# Fitting a nanobody to an HPr domain-containing protein

A methionine on a helix of the target sits at the heart of this binding site, with several nanobody side chains gathered around it. The target is an HPr domain-containing protein from a Clostridiales bacterium. All structures and outcomes here are computed, and none has been confirmed by experiment.

Target sequence: MRELYVTLPDVQRVQKFVSTLTKLNGDFELVSGGHVLDARSLMGIFTLDLAHPILLRVYDESQPNINAMRPFLADGEEEIR

Starting nanobody: QVQLQESGGGLVQAGGSLRLSCAASGSISSIDGMGWYRQAPGKQRELVAAIVNGDDTHYANSVKGRFTISRDNAANTVYLQMNSLKPEDTAVYYCNVVRLDSSGRLYDYWGQGTQVTVSS

This is the structural model for those sequences.
Amino acid sequence: MRELYVTLPDVQRVQKFVSTLTKLNGDFELVSGGHVLDARSLMGIFTLDLAHPILLRVYDESQPNINAMRPFLADGEEEIR
Amino acid sequence: QVQLQESGGGLVQAGGSLRLSCAASGSISSIDGMGWYRQAPGKQRELVAAIVNGDDTHYANSVKGRFTISRDNAANTVYLQMNSLKPEDTAVYYCNVVRLDSSGRLYDYWGQGTQVTVSS
């Protein structure tokens, strides 16, 4: 499991993020304020504090999965291992 | 369990208005978000509008300025006021609710959908 911070500042970015995840294999979770949700839950994402970076759990750490997250990474998450 | 009942769809001419309603019932004590998605034939379902955490609203760019989401917390009902309707707004509109469970996990619930048809 890999933990990354993502920024999802508006509806268009959230929709692109969820659309991206729909094409990938494996589980992805967002964690904010002690709550956990399926990262593919678009409505659920809007219940989170979107003004700040959100913790993403990538359970399948395959290179395609990690690379697909690059456009959404928060500042300072530029290095993908 | 949460049950959702949508109403207010129908046929309307371009430039017209409709108001959708969605009433939630069942285990509704911790509803964290309510909103509307739509799906046109051959297209992916898309978010139209959401109202979360009380009064925080979000809209798809294609509907901003034309659609207004609101909720009646006492009735656990969400509304979508749709003005200046266009043929491209034609779709099945689905109510969606997210509810926090006792484990701290959010779950989605879906209505059966209501048809909106905008004629040119």

Numbering runs sequentially along each chain rather than following an antibody scheme.

That methionine, target Met43, meets the binder's Tyr37, Ala50, Asn96 and Val98. The binder's CDR2 loop covers target Phe46 and Thr47, while its CDR3 loop runs along the target strand from His35 to Leu37. Each variant is made from the current lead, the best design so far, and compared with it.

## Arginine at 52

What does arginine in place of Val52 do in CDR2? The variant ranks worse. Valine rests against target Phe46 and Thr47, and with arginine the binder cannot be placed reliably. A long, charged side chain probably suits this largely nonpolar patch poorly.

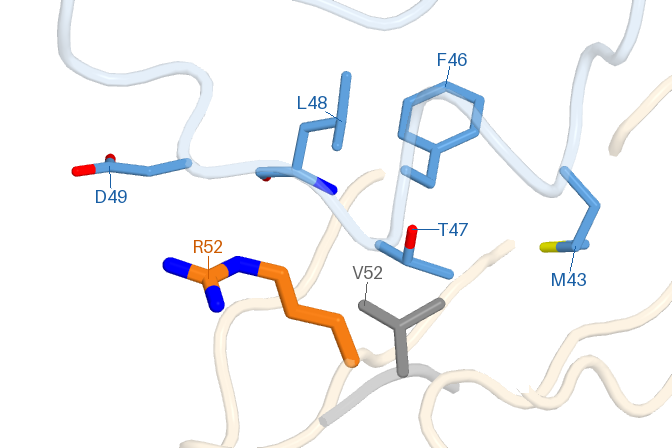
Arginine (orange) in place of binder Val52 (gray), with target residues including Phe46 and Thr47 in blue. Throughout, dashed lines are the polar contacts of just the one model drawn; a bond that most other predictions lack is treated as absent in the text.

## Methionine at 35, glutamate at 96, glutamine at 108

How does the binder fare with methionine in place of Gly35, glutamate in place of Asn96 and glutamine in place of Asp108? Predicted affinity falls. Gly35 grazes target Met43, Asn96 lies against it, and Asp108 hydrogen-bonds to target Ser41. The variant's pose is uncertain. Crowding around Met43 is plausible, but no single change can be blamed.

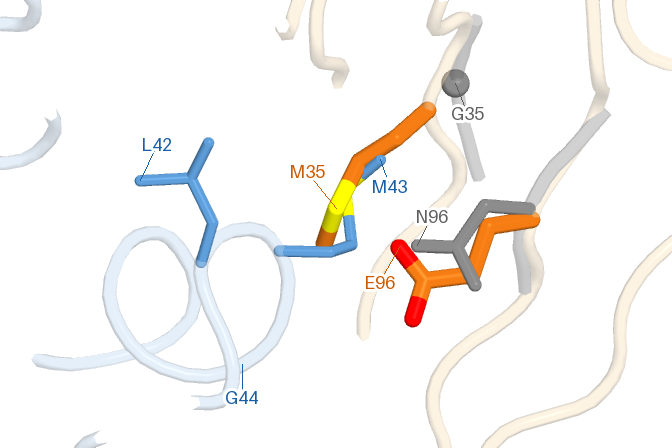
Methionine in place of Gly35 and glutamate in place of Asn96, overlaid on the earlier pose beside target Met43.

## Arginine at 106

What about arginine in place of Leu106, in CDR3? This ranks better and becomes the current lead. The backbone hydrogen bond to target Val36 survives, while the side chain trades packing against target Leu37 for a hydrogen bond to Thr47. That bond may help, as may new contacts from binder Asp32 to target Thr47 and binder Val98 to target Gly44.

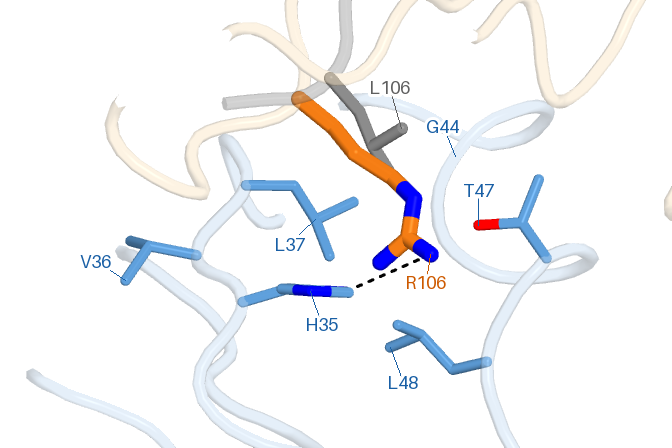
Arginine in place of Leu106, near target Val36, Leu37 and Thr47.

## Tyrosines at 100 and 105, glutamate at 108

What follows from tyrosine in place of both Leu100 and Arg105, with glutamate in place of Asp108? Predicted affinity is far lower. The original residues respectively touch target His35, form a salt bridge with Glu29 and hydrogen-bond to Ser41. With all three altered, no dependable pose emerges to show which matters most.

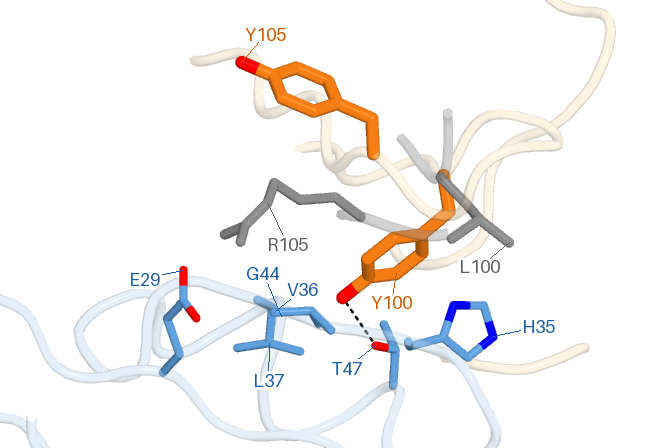
Tyrosines in place of Leu100 and Arg105, near target Glu29 and His35.

## Glutamate at 108

And glutamate in place of Asp108 alone? It ranks far worse. Aspartate hydrogen-bonds to target Ser41, whereas this variant has no trustworthy placement. Glutamate keeps the charge and adds one methylene, so reach seems to matter, at least among these neighbors.

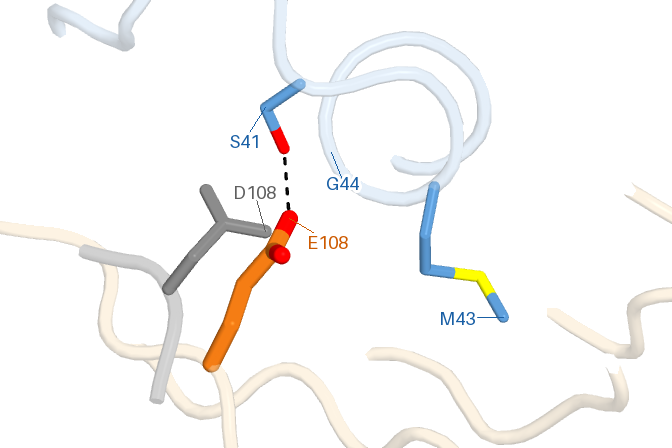
Glutamate in place of Asp108, near target Ser41.

## Isoleucine at 58, tyrosine at 106

Where do isoleucine in place of His58 and tyrosine in place of Arg106 take the design? Predicted affinity rises sharply, and both are carried forward. Ile58 keeps histidine's contact with target Phe46. Tyr106 retains the backbone bond to target Val36 and exchanges the Thr47 bond for packing against His35 and Leu37, while binder Tyr37 stops packing against target Met43. Better nonpolar coverage may explain the gain, though the two contributions cannot be separated.

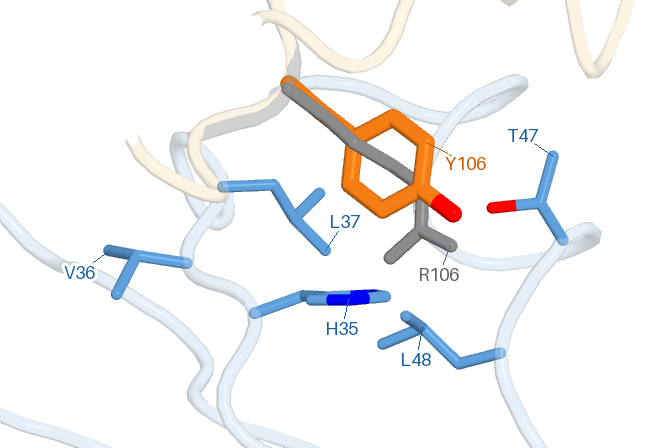
Tyrosine in place of Arg106, near target His35 and Leu37.

## Tyrosine at 105

What happens with only tyrosine in place of Arg105? The variant ranks far lower. Both side chains lie against target Val36, but neutral tyrosine cannot form the salt bridge to target Glu29. Losing that charge pair is the likely cost.

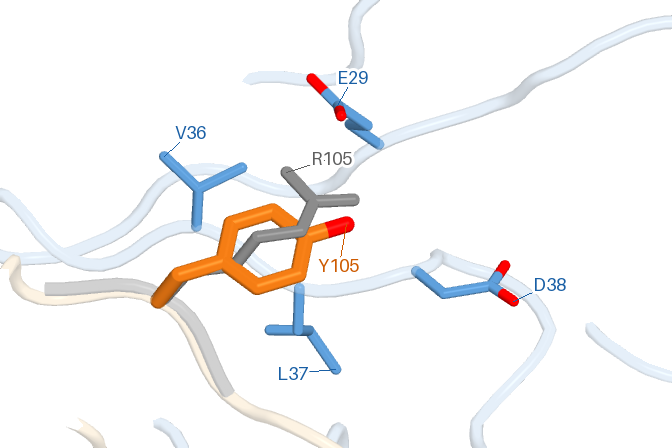
Tyrosine in place of Arg105, near target Glu29 and Val36.

## Tyrosines at 100 and 105

How does tyrosine in place of Arg105 combine with tyrosine in place of Leu100? Predicted affinity is far below the current lead's. Tyr100 keeps the contact with target His35 and adds a hydrogen bond to Thr47, but the Glu29 bridge is again missing. Target Ser41 also switches its hydrogen bond from binder Asp108 to Tyr106, suggesting that the loop rearranges.

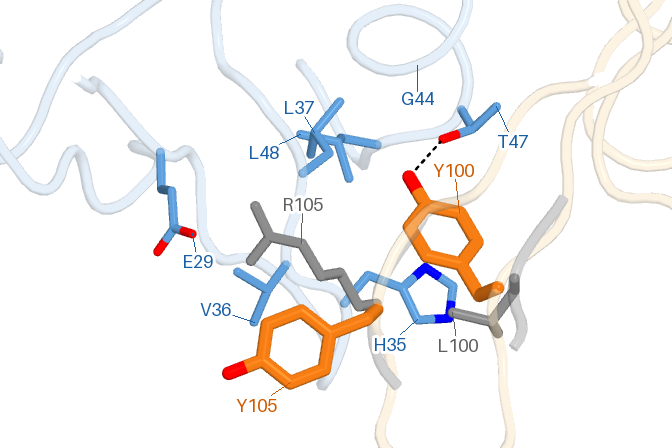
Tyrosines in place of Leu100 and Arg105, near target Glu29, His35 and Thr47.

## Tyrosine at 53

Back in CDR2, what comes of tyrosine in place of Asn53? It ranks worse. Asparagine touches target Thr47 and hydrogen-bonds to its backbone, while tyrosine finds no lasting contact. The short amide apparently offers a geometry that the ring cannot reproduce.

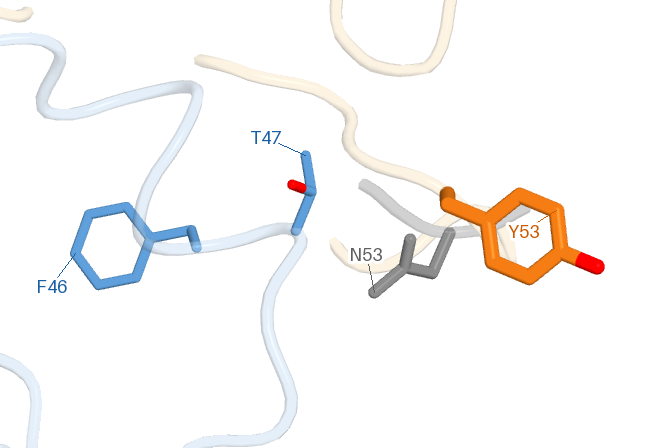
Tyrosine in place of Asn53, near target Phe46 and Thr47.

## Tyrosine at 104, valine at 105

What if the binder has tyrosine in place of Gly104 and valine in place of Arg105? Predicted affinity falls steeply. Gly104 pairs backbone to backbone with target Val36, and Arg105 bridges to target Glu29. The new pose is too uncertain to read. Valine removes the charge, and losing glycine may also strain the loop.

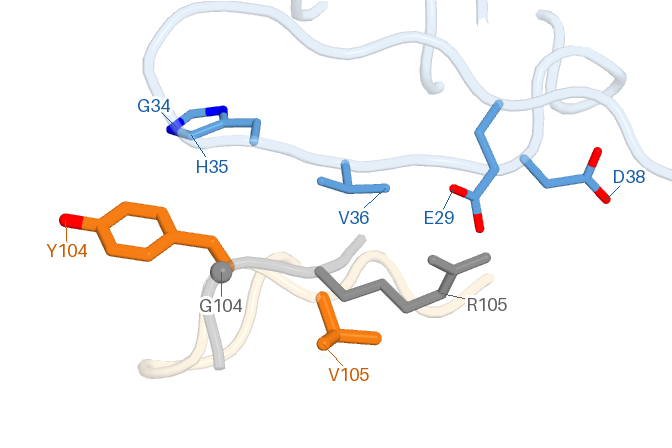
Tyrosine in place of Gly104 and valine in place of Arg105, near target Glu29 and Val36.

## Tyrosine at 100

What does tyrosine in place of Leu100 do by itself? The design ranks far worse. Tyrosine keeps the contact with target His35 and gains a hydrogen bond to Thr47, but binder Val98, Arg105 and Tyr106 lose their packing against target Gly44, Val36 and His35, respectively. The rings at 100 and 106 may be competing for room.

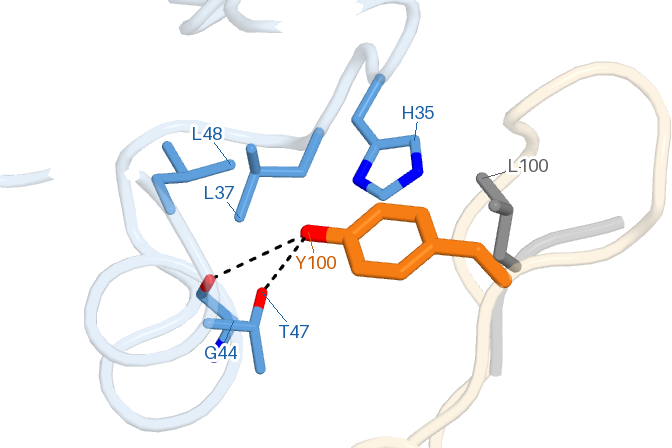
Tyrosine in place of Leu100, near target His35 and Thr47.

## Tyrosine at 100, glutamate at 108

And tyrosine in place of Leu100 together with glutamate in place of Asp108? Predicted affinity is lower than the current lead's. Tyr100 again bonds to target Thr47, and Glu108 preserves the bond to target Ser41, but binder Arg105 loses its salt bridge. The contacts do not explain why the drop is smaller than with Tyr100 alone.

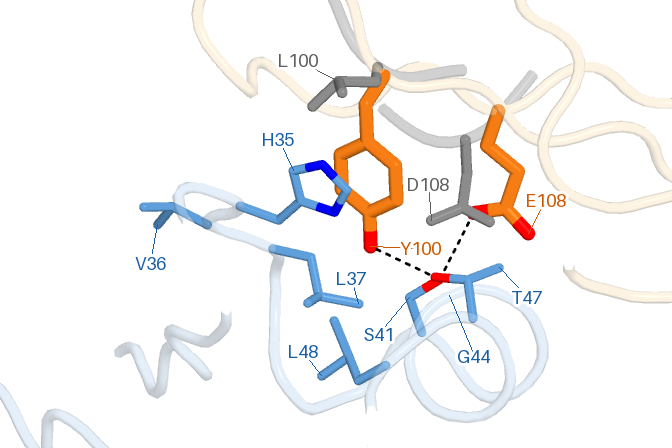
Tyrosine in place of Leu100 and glutamate in place of Asp108, near target His35, Ser41 and Thr47.

## Isoleucine at 57, tyrosine at 100, leucine at 106

What results from isoleucine in place of Thr57, tyrosine in place of Leu100 and leucine in place of Tyr106? Predicted affinity rises, making this the current lead. Tyr100 still meets target His35 and now both lies against and bonds to Thr47. Leu106 keeps the contacts with target Val36 and Leu37, and touches Gly44 instead of His35. Binder Tyr37 regains packing against target Leu42 and Met43, and binder Ile58 reaches target Val11.

The smaller leucine plausibly makes room for Tyr100. Neither residue at 57 holds a target contact, though an indirect contribution remains possible.

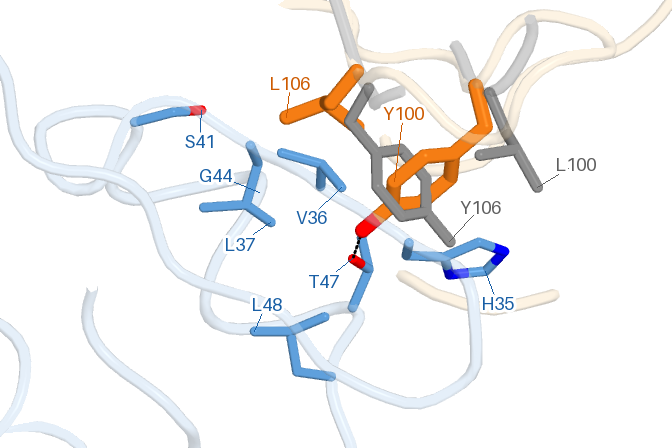
Leucine in place of Tyr106 and tyrosine in place of Leu100, near target His35, Leu37 and Thr47.

## Arginine at 106, alongside Tyr100

How does arginine in place of Leu106 fare in this setting? It now ranks far worse. Leucine's fit against target Leu37 and Gly44 gives way to an unresolved pose. When this change helped earlier, arginine bonded to target Thr47. Binder Tyr100 now engages that residue, perhaps leaving arginine without a partner.

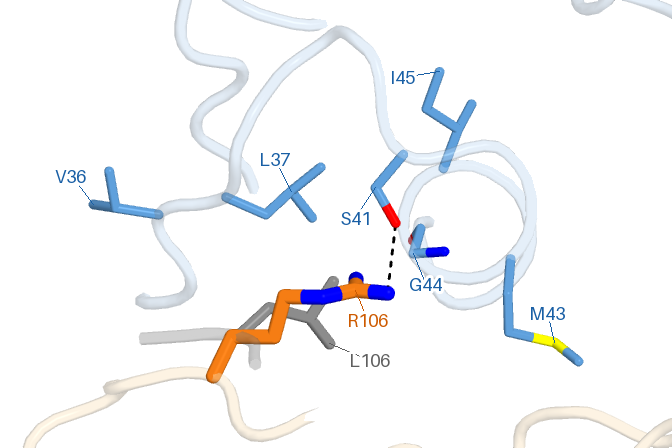
Arginine in place of Leu106, near target Leu37 and Gly44.

## Aspartate at 106

What about the opposite charge, aspartate in place of Leu106? Predicted affinity is much lower. Aspartate still touches target Leu37 and bonds to the backbone of target Asp38, but loses the Val36 backbone bond and the Gly44 contact. Satisfying the carboxylate may pull the loop out of its strand pairing.

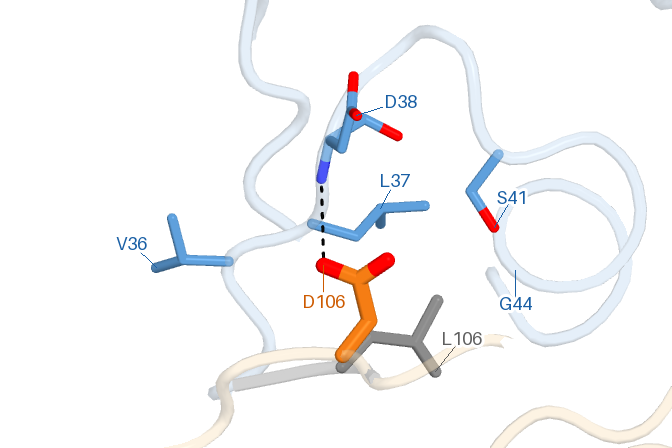
Aspartate in place of Leu106, near target Val36, Leu37 and Asp38.

## Glycine at 53, serine at 58, arginine at 100

What is the effect of glycine in place of Asn53, serine in place of Ile58 and arginine in place of Tyr100? The variant ranks far lower. The shortened CDR2 residues let go of target Thr47, Val11 and Phe46, and Arg100 keeps only target His35. Any of these losses could contribute.

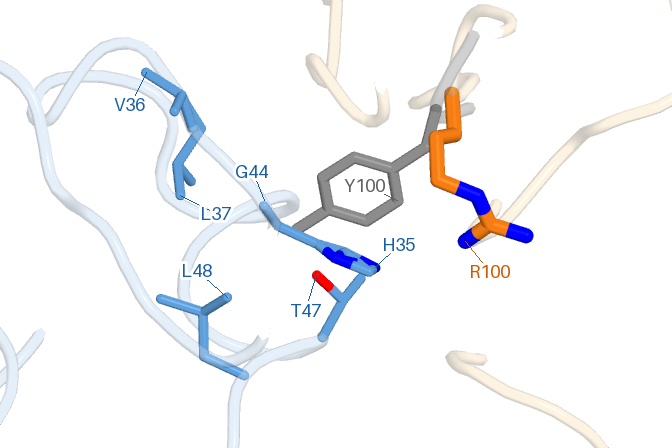
Arginine in place of Tyr100, near target His35 and Thr47.

## Asparagine at 100

How does asparagine in place of Tyr100 compare? Predicted affinity falls. Asparagine touches target His35 and hydrogen-bonds to it, but gives up Thr47. It seems too short to span both as tyrosine does.

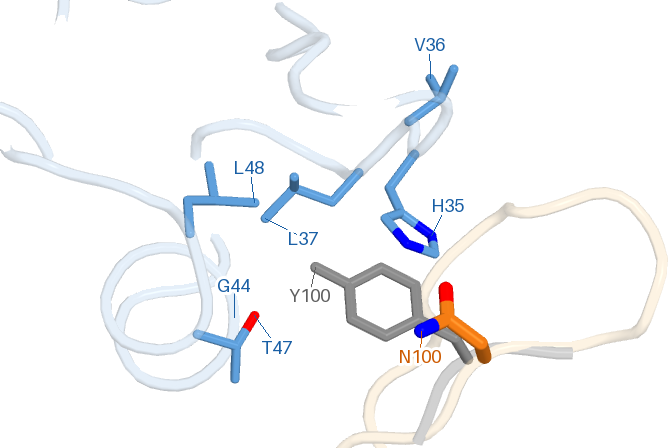
Asparagine in place of Tyr100, near target His35 and Thr47.

## The design with Ile57, Ile58 and Tyr100

The best design overall carries isoleucine in place of both Thr57 and His58, and tyrosine in place of Leu100, with position 106 back at its original leucine. Its predicted affinity is far higher than the starting nanobody's, and its interface is modelled with confidence.

Final sequence: QVQLQESGGGLVQAGGSLRLSCAASGSISSIDGMGWYRQAPGKQRELVAAIVNGDDIIYANSVKGRFTISRDNAANTVYLQMNSLKPEDTAVYYCNVVRYDSSGRLYDYWGQGTQVTVSS

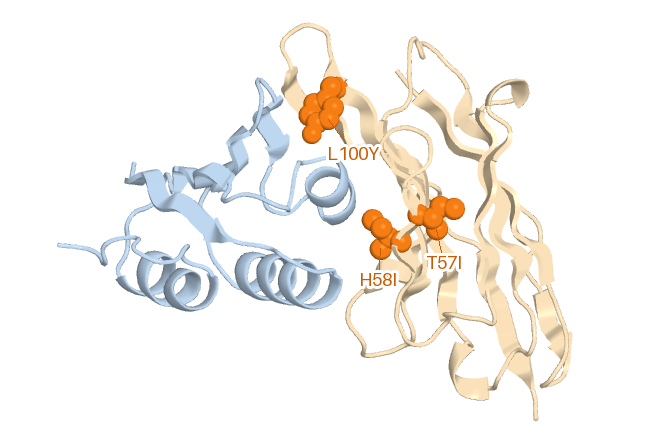
The whole final complex, with the target pale blue, the binder pale orange and side chains that differ from the start as orange spheres.

## What this target wants from a binder

The predictions favor a binder that surrounds target Met43 with uncharged side chains, here Tyr37, Ala50, Asn96 and Val98, and covers target Phe46 with nonpolar ones such as Val52 and Ile58. They favor a short amide at 53 for the backbone of target Thr47, arginine at 105 for target Glu29, and aspartate at 108 for target Ser41. Binder Gly104 and Leu106 supply backbone pairing with target Val36.

Binder positions 100 and 106 are best chosen together, with one tyrosine and one leucine, and the top design uses Tyr100 to span target His35 and Thr47. The predictions argue against tyrosines at both positions, a charge at 106 alongside Tyr100, bulky replacements at 52 or 53, and giving up the salt bridge to target Glu29.